# Nanobody substitutions against an NTF2 fold protein

The target is an NTF2 fold domain-containing protein from Flavobacteriales.

Target sequence: MKELLILICLVFLSCNEAVKTTSVIKKKINCEECLVTKEETAVGIAESVLFESYGKDQIEKQRPYNVSIENDSIWHLKGTFWQIGCCGGTFEIDISAKDGRVKYMMHGK

Starting nanobody, numbered sequentially rather than by an antibody scheme: QLQLVESGGGLVQAGGSMRLSCAASRNIINYSMGWHRQAPGKQRELVAKIYDDGTEYADSVKGRFTISRDNTKNTVYLQMNSLKVEDTAVYYCAAKDEDTGTDYWGQGTQVTVSS

Here is the predicted structure of the unmutated complex.
């Protein structure tokens, strides 16, 4: 009786809310004929183009990126300010989910 | 080298309308175009952009603002209706040359919405 109750309590106590890992839920586009359905693919395309246009160091300083999806068809990525009052604006880039085309790209000043 | 010149800004009462123009120094048919704005003490933010196959708007301006372009006049427009005091900002025209990847910005035009 006591040993069984202790085992049940240990199981409940080890319900391990201990580490509330901040799970980063990767975004997906639900589109069978699209080439860019995963966030990591969109980020990879975006970074390749952004690094060439604006420089790797400039873009990496704007991590973590804000990633959103428009109409299940367009990846919107925006840089974030790493420091208030710094060095101009952030980047914005739109990637077509269908074929990975860059539809819009601009860097603030 | 592309030059962009904004015009049409000024003072307007809340609830009013205003149209901004962005004149380009050359043909813009192969350019990605957009309008951005910057209020005092804030970051420059996207307002509207125009694709080959559509337009998109910031949530704060949807239903009130319309971007359009006239390639025969090398001009992009921003029609602003139902203006609010919070629309007060400097409005910038932006273009990206899709062949070279170069960013171009205009000098900006002030829009002030008074109550």
């Amino acid at each position: 009786m006591k040993e069984l109750l202790i085992l049940i309590c240990l199981v409940f106590l080890s319900c391990n809310e201990a580490v509330k890992t901040t799970s980063v839920i990767k975004k997906k586009i639900n589109c069978e004929e699209c080439l860019v359905t995963k966030e990591e693919t969109a980020v990879g395309i975006a970074e390749s183009v952004l690094f060439e246009s604006y420089g790797k160091d400039q873009i990496e300083k704007q991590r973590p990126y804000n990633v959103s999806i428009e109409n299940d068809s367009i990846w919107h990525l925006k840089g974030t300010f790493w420091q208030i009052g710094c060095c101009g604006g952030t980047f914005e880039i739109d990637i077509s989910a269908k074929d990975g085309r860059v539809k819009y790209m601009m860097h603030g000043k | 080298q592309l030059q962009l010149v904004e015009s049409g800004g000024g003072l307007v009462q809340a609830g009013g309308s205003m149209r901004l123009s962005c004149a380009a120094s050359r043909n813009i048919i192969n350019y990605s175009m957009g309008w951005h704005r910057q209020a005092p003490g804030k970051q420059r933010e996207l307002v509207a952009k125009i694709y080959d196959d559509g337009t998109e708007y910031a949530d704060s301006v949807k239903g009130r603002f319309t971007i359009s372009r006239d390639n025969t006049k090398n001009t992009v427009y921003l029609q602003m209706n139902s203006l609010k005091v919070e629309d007060t900002a400097v409005y910038y025209c932006a273009a990206k040359d899709e062949d070279t990847g170069t960013d171009y910005w205009g000098q900006g035009t002030q829009v002030t919405v008074s109550s």

All structures and binding outcomes here are computed predictions, and none has been measured.

## CDR1 and CDR2

The starting design is the first reference. Its Gly34, in CDR1, only grazes target Tyr104. How would p.Gly34Leu change the interaction with the target?

Result: It is predicted to weaken it greatly. No reliable binding pose emerges, perhaps because leucine needs room that glycine leaves free.

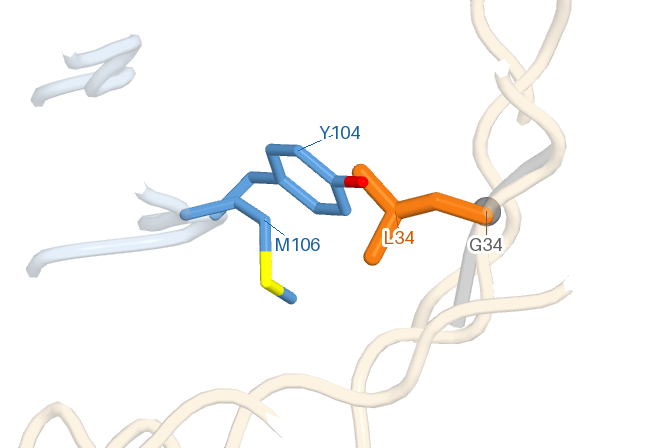
p.Gly34Leu overlaid on the reference pose, with the old residue gray, the new one orange, and target Tyr104 and Met106 blue. These views use one predicted model apiece and draw its polar contacts as dashes; the description keeps to bonds found in a majority of the models.

In CDR2, binder Tyr51 rests against target Ile74, Asp94 and Lys103 and hydrogen-bonds to Asp94. Does p.Tyr51Arg make the binder stick better?

Result: No, predicted binding is worse, and the pose is uncertain. Arginine could in principle pair with Asp94, but it may replace the ring's packing poorly.

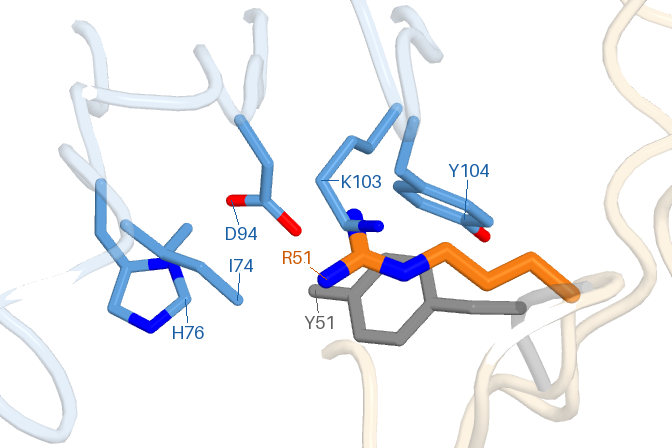
p.Tyr51Arg overlaid on the reference pose, near target Ile74, Asp94 and Lys103.

Binder Ser32, in CDR1, lies against target Tyr104. What does p.Ser32Leu do to binding?

Result: It greatly strengthens predicted binding, and this variant becomes the reference. Leu32 keeps the Tyr104 contact and also reaches target Lys103. The larger, nonpolar side chain probably covers the tyrosine ring and the lysine's hydrocarbon stem better than serine can.

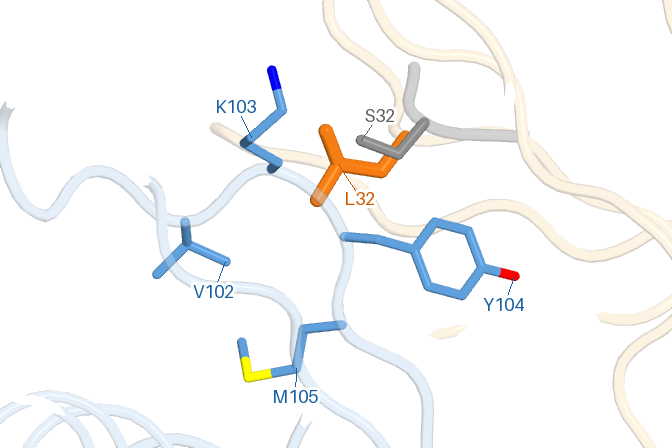
p.Ser32Leu beside target Lys103 and Tyr104.

With Leu32 in place, binder Tyr51 touches target Ile74 and Lys103 and still hydrogen-bonds to Asp94. Does p.Tyr51Phe undermine what the reference does well?

Result: Yes, modelled binding falls sharply, with no dependable pose. Phenylalanine lacks only the hydroxyl, which suggests that the bond to Asp94 matters and a ring alone is insufficient.

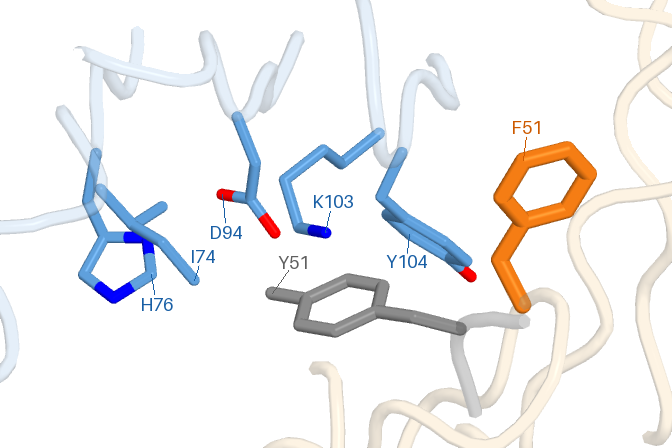
p.Tyr51Phe overlaid on the reference pose, near target Ile74, Asp94 and Lys103.

## The base of CDR3

Binder Lys96 hydrogen-bonds to target Tyr54, on a helix, and leans on Met105, on a strand. How would p.Lys96Tyr change the interaction?

Result: It is expected to weaken it severely. The binder cannot be placed with confidence, possibly because a rigid ring does not fit where flexible lysine does.

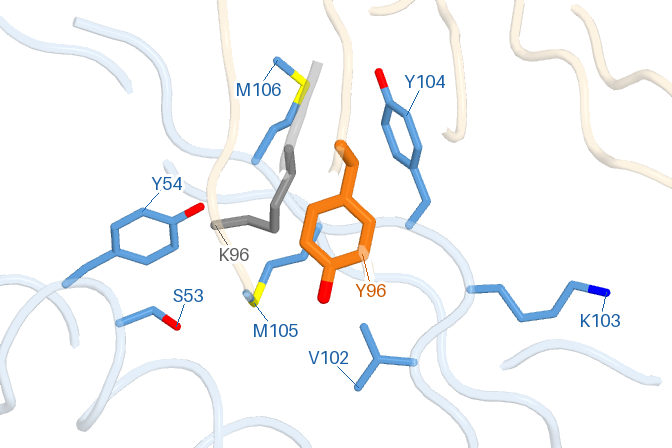
p.Lys96Tyr among target Tyr54, Met105 and Met106.

The reference still has Lys96 against target Tyr54 and Met105. Does p.Lys96Asn help the binder hold on?

Result: Yes, predicted binding improves, and Asn96 joins Leu32 in the reference. It keeps the Met105 contact but gives up the hydrogen bond to Tyr54. A compact, neutral side chain may be easier to bury here than a long, charged one, outweighing the lost bond.

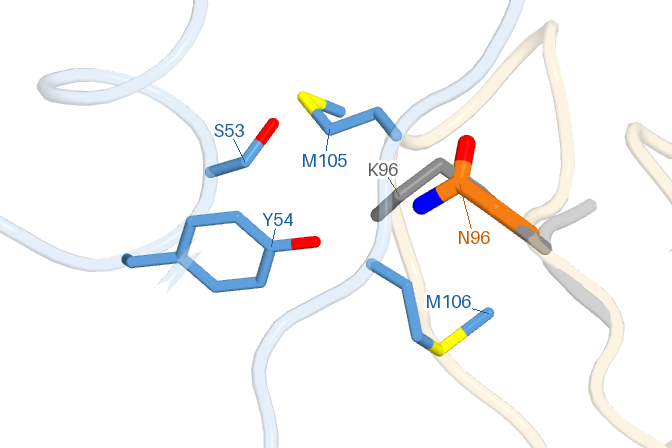
p.Lys96Asn with target Tyr54 and Met105.

## Along CDR2 and CDR3

Binder Glu56, in CDR2, hydrogen-bonds to target His76 and touches Glu70, placing its negative charge near those of target Glu70 and Asp94. What does p.Glu56Thr do to binding?

Result: Nothing notable; predicted binding holds steady and the reference stays. Thr56 contacts Glu70 and His76 and hydrogen-bonds to Glu70, while binder Leu46 loses touch with target Tyr104. Any relief from charge repulsion may be offset by the contacts lost.

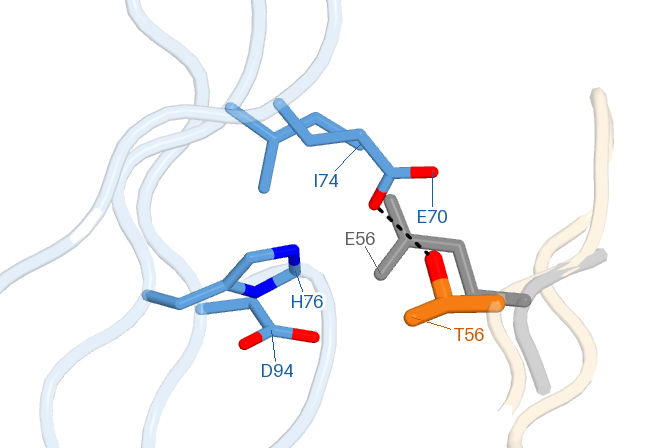
p.Glu56Thr near target Glu70, His76 and Asp94.

Binder Tyr51 spans target Ile74 and Lys103 while bonding to Asp94. Does p.Tyr51Trp undermine this arrangement?

Result: Yes, computed binding is far weaker. Trp51 retains only the Lys103 contact. Its larger ring system apparently cannot reproduce tyrosine's packing and hydrogen-bond geometry.

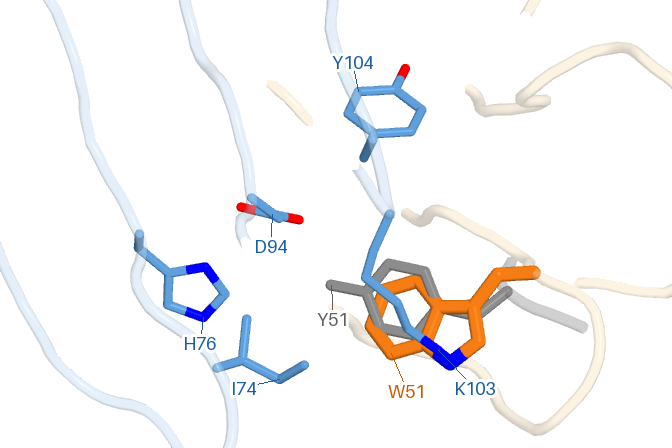
p.Tyr51Trp with target Ile74, Asp94 and Lys103.

In CDR3, binder Gly101 makes only glancing contact with target Ser53, Tyr54 and Met105. How would p.Gly101Lys alter the interaction?

Result: It is predicted to leave it much the same, so glycine stays. Lys101 lies against target Val49 and Met105, but that packing may only repay the cost of restraining a flexible side chain.

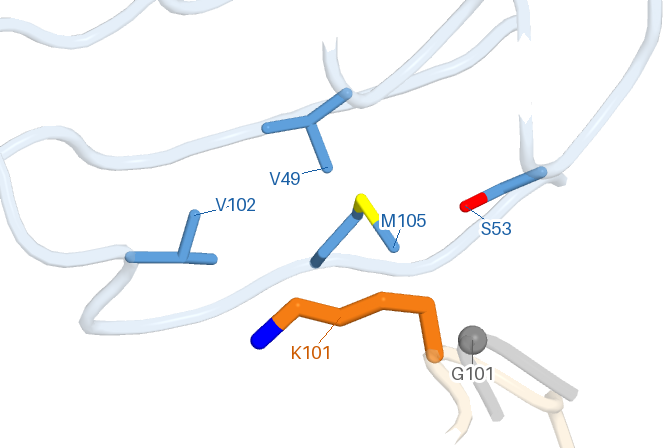
p.Gly101Lys near target Val49, Ser53 and Met105.

Binder Gly54, in CDR2, has no lasting contact with the target. Does p.Gly54Thr give a better grip?

Result: No, it makes predicted binding worse. Thr54 makes no lasting contact either, yet binder Tyr51 loses its hold on target Ile74 and its bond to Asp94, and binder Asp53 loses its salt bridge to target Lys103. Glycine probably permits a loop shape that positions these neighbors.

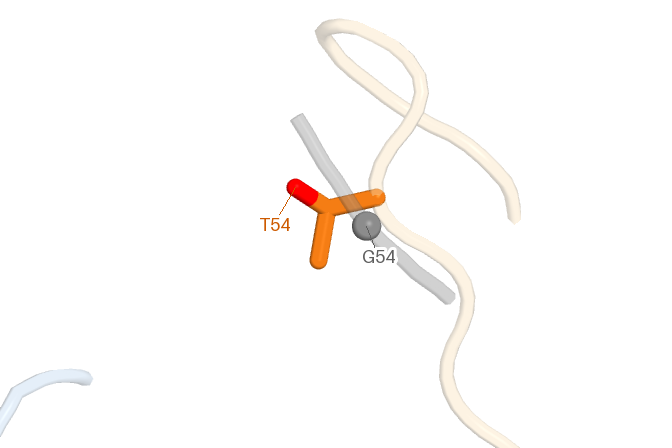
p.Gly54Thr, with no target residue close enough to show.

Binder Glu56 still bonds to target His76 and touches Glu70, with acidic Asp94 nearby. What effect does p.Glu56Met have on binding?

Result: Modelled binding hardly moves, and the reference is kept. Met56 rests on Glu70 and His76, with neither the repulsion nor the hydrogen bond. As with threonine, gains and losses may cancel.

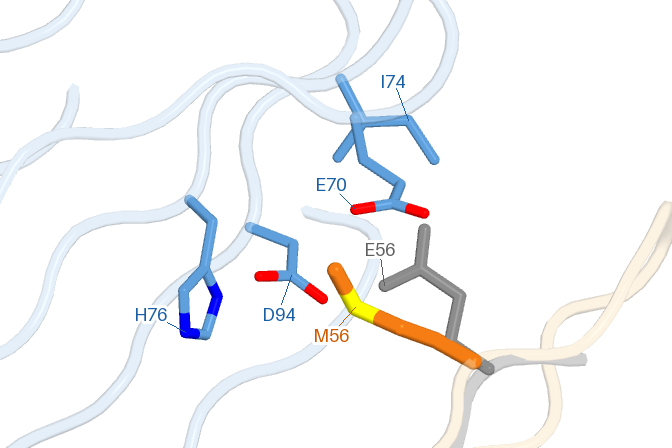
p.Glu56Met near target Glu70, His76 and Asp94.

## Around the target's last strand

Binder Gly34 just brushes target Tyr104. Does p.Gly34Arg compromise the reference's hold?

Result: Yes, predicted binding drops steeply and no trustworthy pose is found. Since nonpolar leucine and charged arginine fare alike, lack of space is the likely cause.

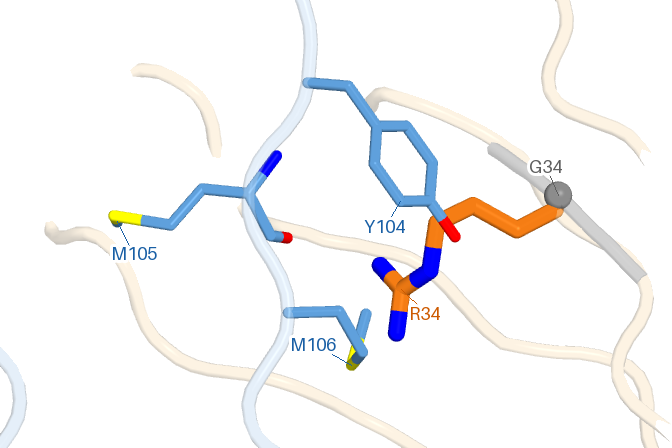
p.Gly34Arg overlaid on the reference pose, near target Tyr104, Met105 and Met106.

Binder Asn96 sits against target Met105. How would p.Asn96Phe affect the interaction?

Result: It is expected to weaken it greatly, leaving the pose unresolved. Phenylalanine often packs well with methionine, but both aromatic substitutions here fare badly, suggesting that the site cannot accommodate a ring.

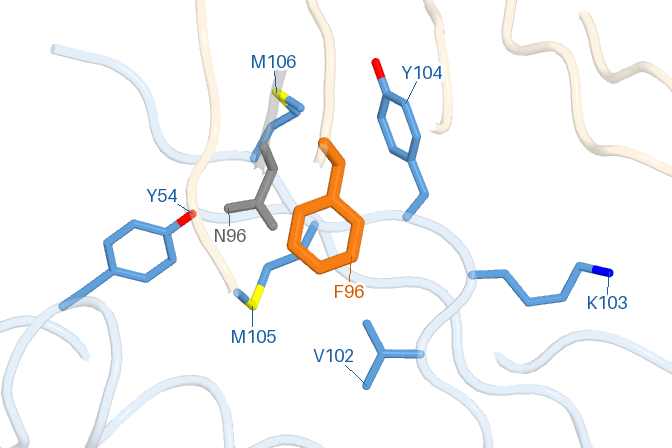
p.Asn96Phe among target Tyr54, Met105 and Met106.

Binder Met33, in CDR1, has marginal contact with target Tyr104. Does p.Met33Tyr make the binder stick more firmly?

Result: No, computed binding worsens. Tyr33 touches Tyr104 just as faintly, so the contacts do not explain the loss.

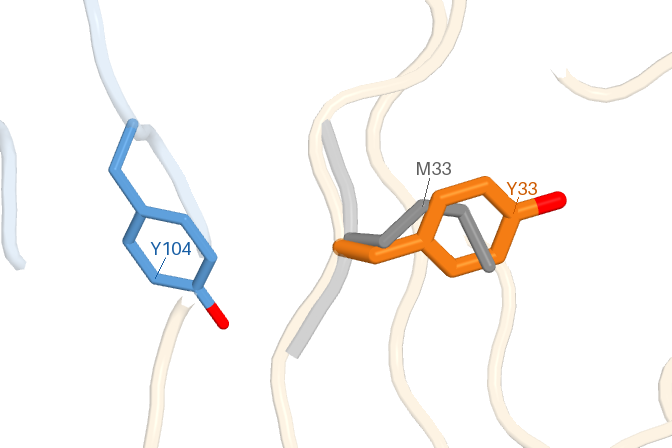
p.Met33Tyr with target Tyr104.

Binder Tyr51 meets target Lys103 and Ile74 and donates a hydrogen bond to Asp94. What does p.Tyr51Gln do to binding?

Result: It weakens predicted binding drastically. The binder adopts a different pose, in which Gln51 has no persistent target contact. Taken together, the substitutions here suggest that both the ring and its hydroxyl are needed.

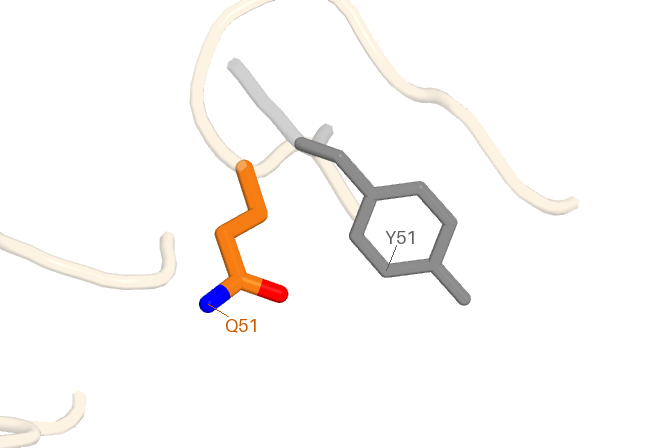
p.Tyr51Gln, with the reference overlaid on the variant's pose and no target residue close enough to show.

The binder's own Tyr104, in CDR3, skims target Met106. Does p.Tyr104Trp undercut the reference?

Result: No, it keeps pace in predicted binding, though it is not carried forward. Trp104 has no consistent target contact, so this position probably contributes little.

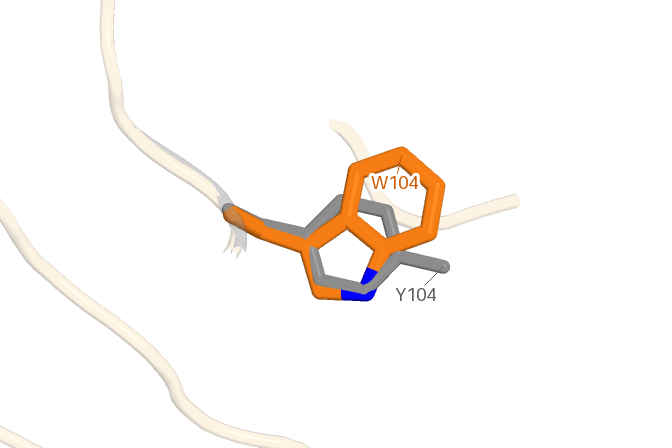
p.Tyr104Trp in the binder, with no target residue close enough to show.

## What the target wants from a binder

The best design carries p.Ser32Leu and p.Lys96Asn. It has a confidently modelled interface and is predicted to bind far better than the start.

Final sequence: QLQLVESGGGLVQAGGSMRLSCAASRNIINYLMGWHRQAPGKQRELVAKIYDDGTEYADSVKGRFTISRDNTKNTVYLQMNSLKVEDTAVYYCAANDEDTGTDYWGQGTQVTVSS

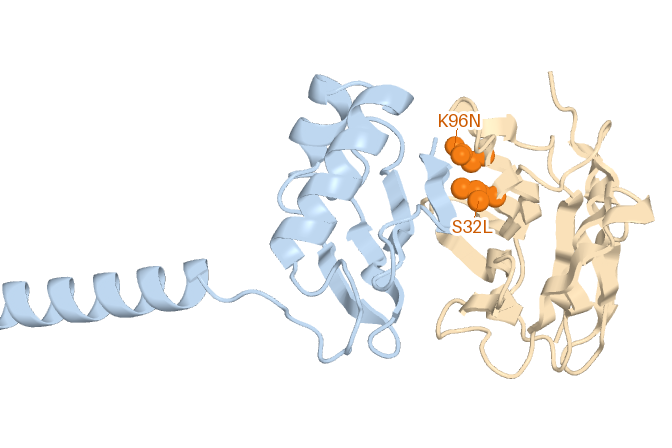
The final complex, with the target pale blue, the binder pale orange, and the Leu32 and Asn96 side chains as orange spheres.

The predictions favor close coverage of the target strand from Lys103 to His107. That means a nonpolar side chain such as leucine at binder position 32, over target Lys103 and Tyr104, and a compact, neutral one such as asparagine at 96, against target Met105. They also favor tyrosine at binder position 51, combining packing with a hydrogen bond to target Asp94.

Other modelled contacts are untested by substitution. Binder Lys49 forms salt bridges with target Glu92 and Asp94, while binder Asp52 and Asp53 pair with the basic patch of target Arg101 and Lys103. Binder His36 and Leu46 engage target Tyr104, and binder Ala94, Asp103 and Trp105 surround target Met106. Asp103 also hydrogen-bonds to target Tyr54 and the His107 backbone.

Within the binder, the predictions argue against bulk at Gly34, aromatic rings at 96, tyrosine at 33, threonine at Gly54 and replacing Tyr51. Positions 56, 101 and 104 tolerate the substitutions tried but gain nothing notable from them.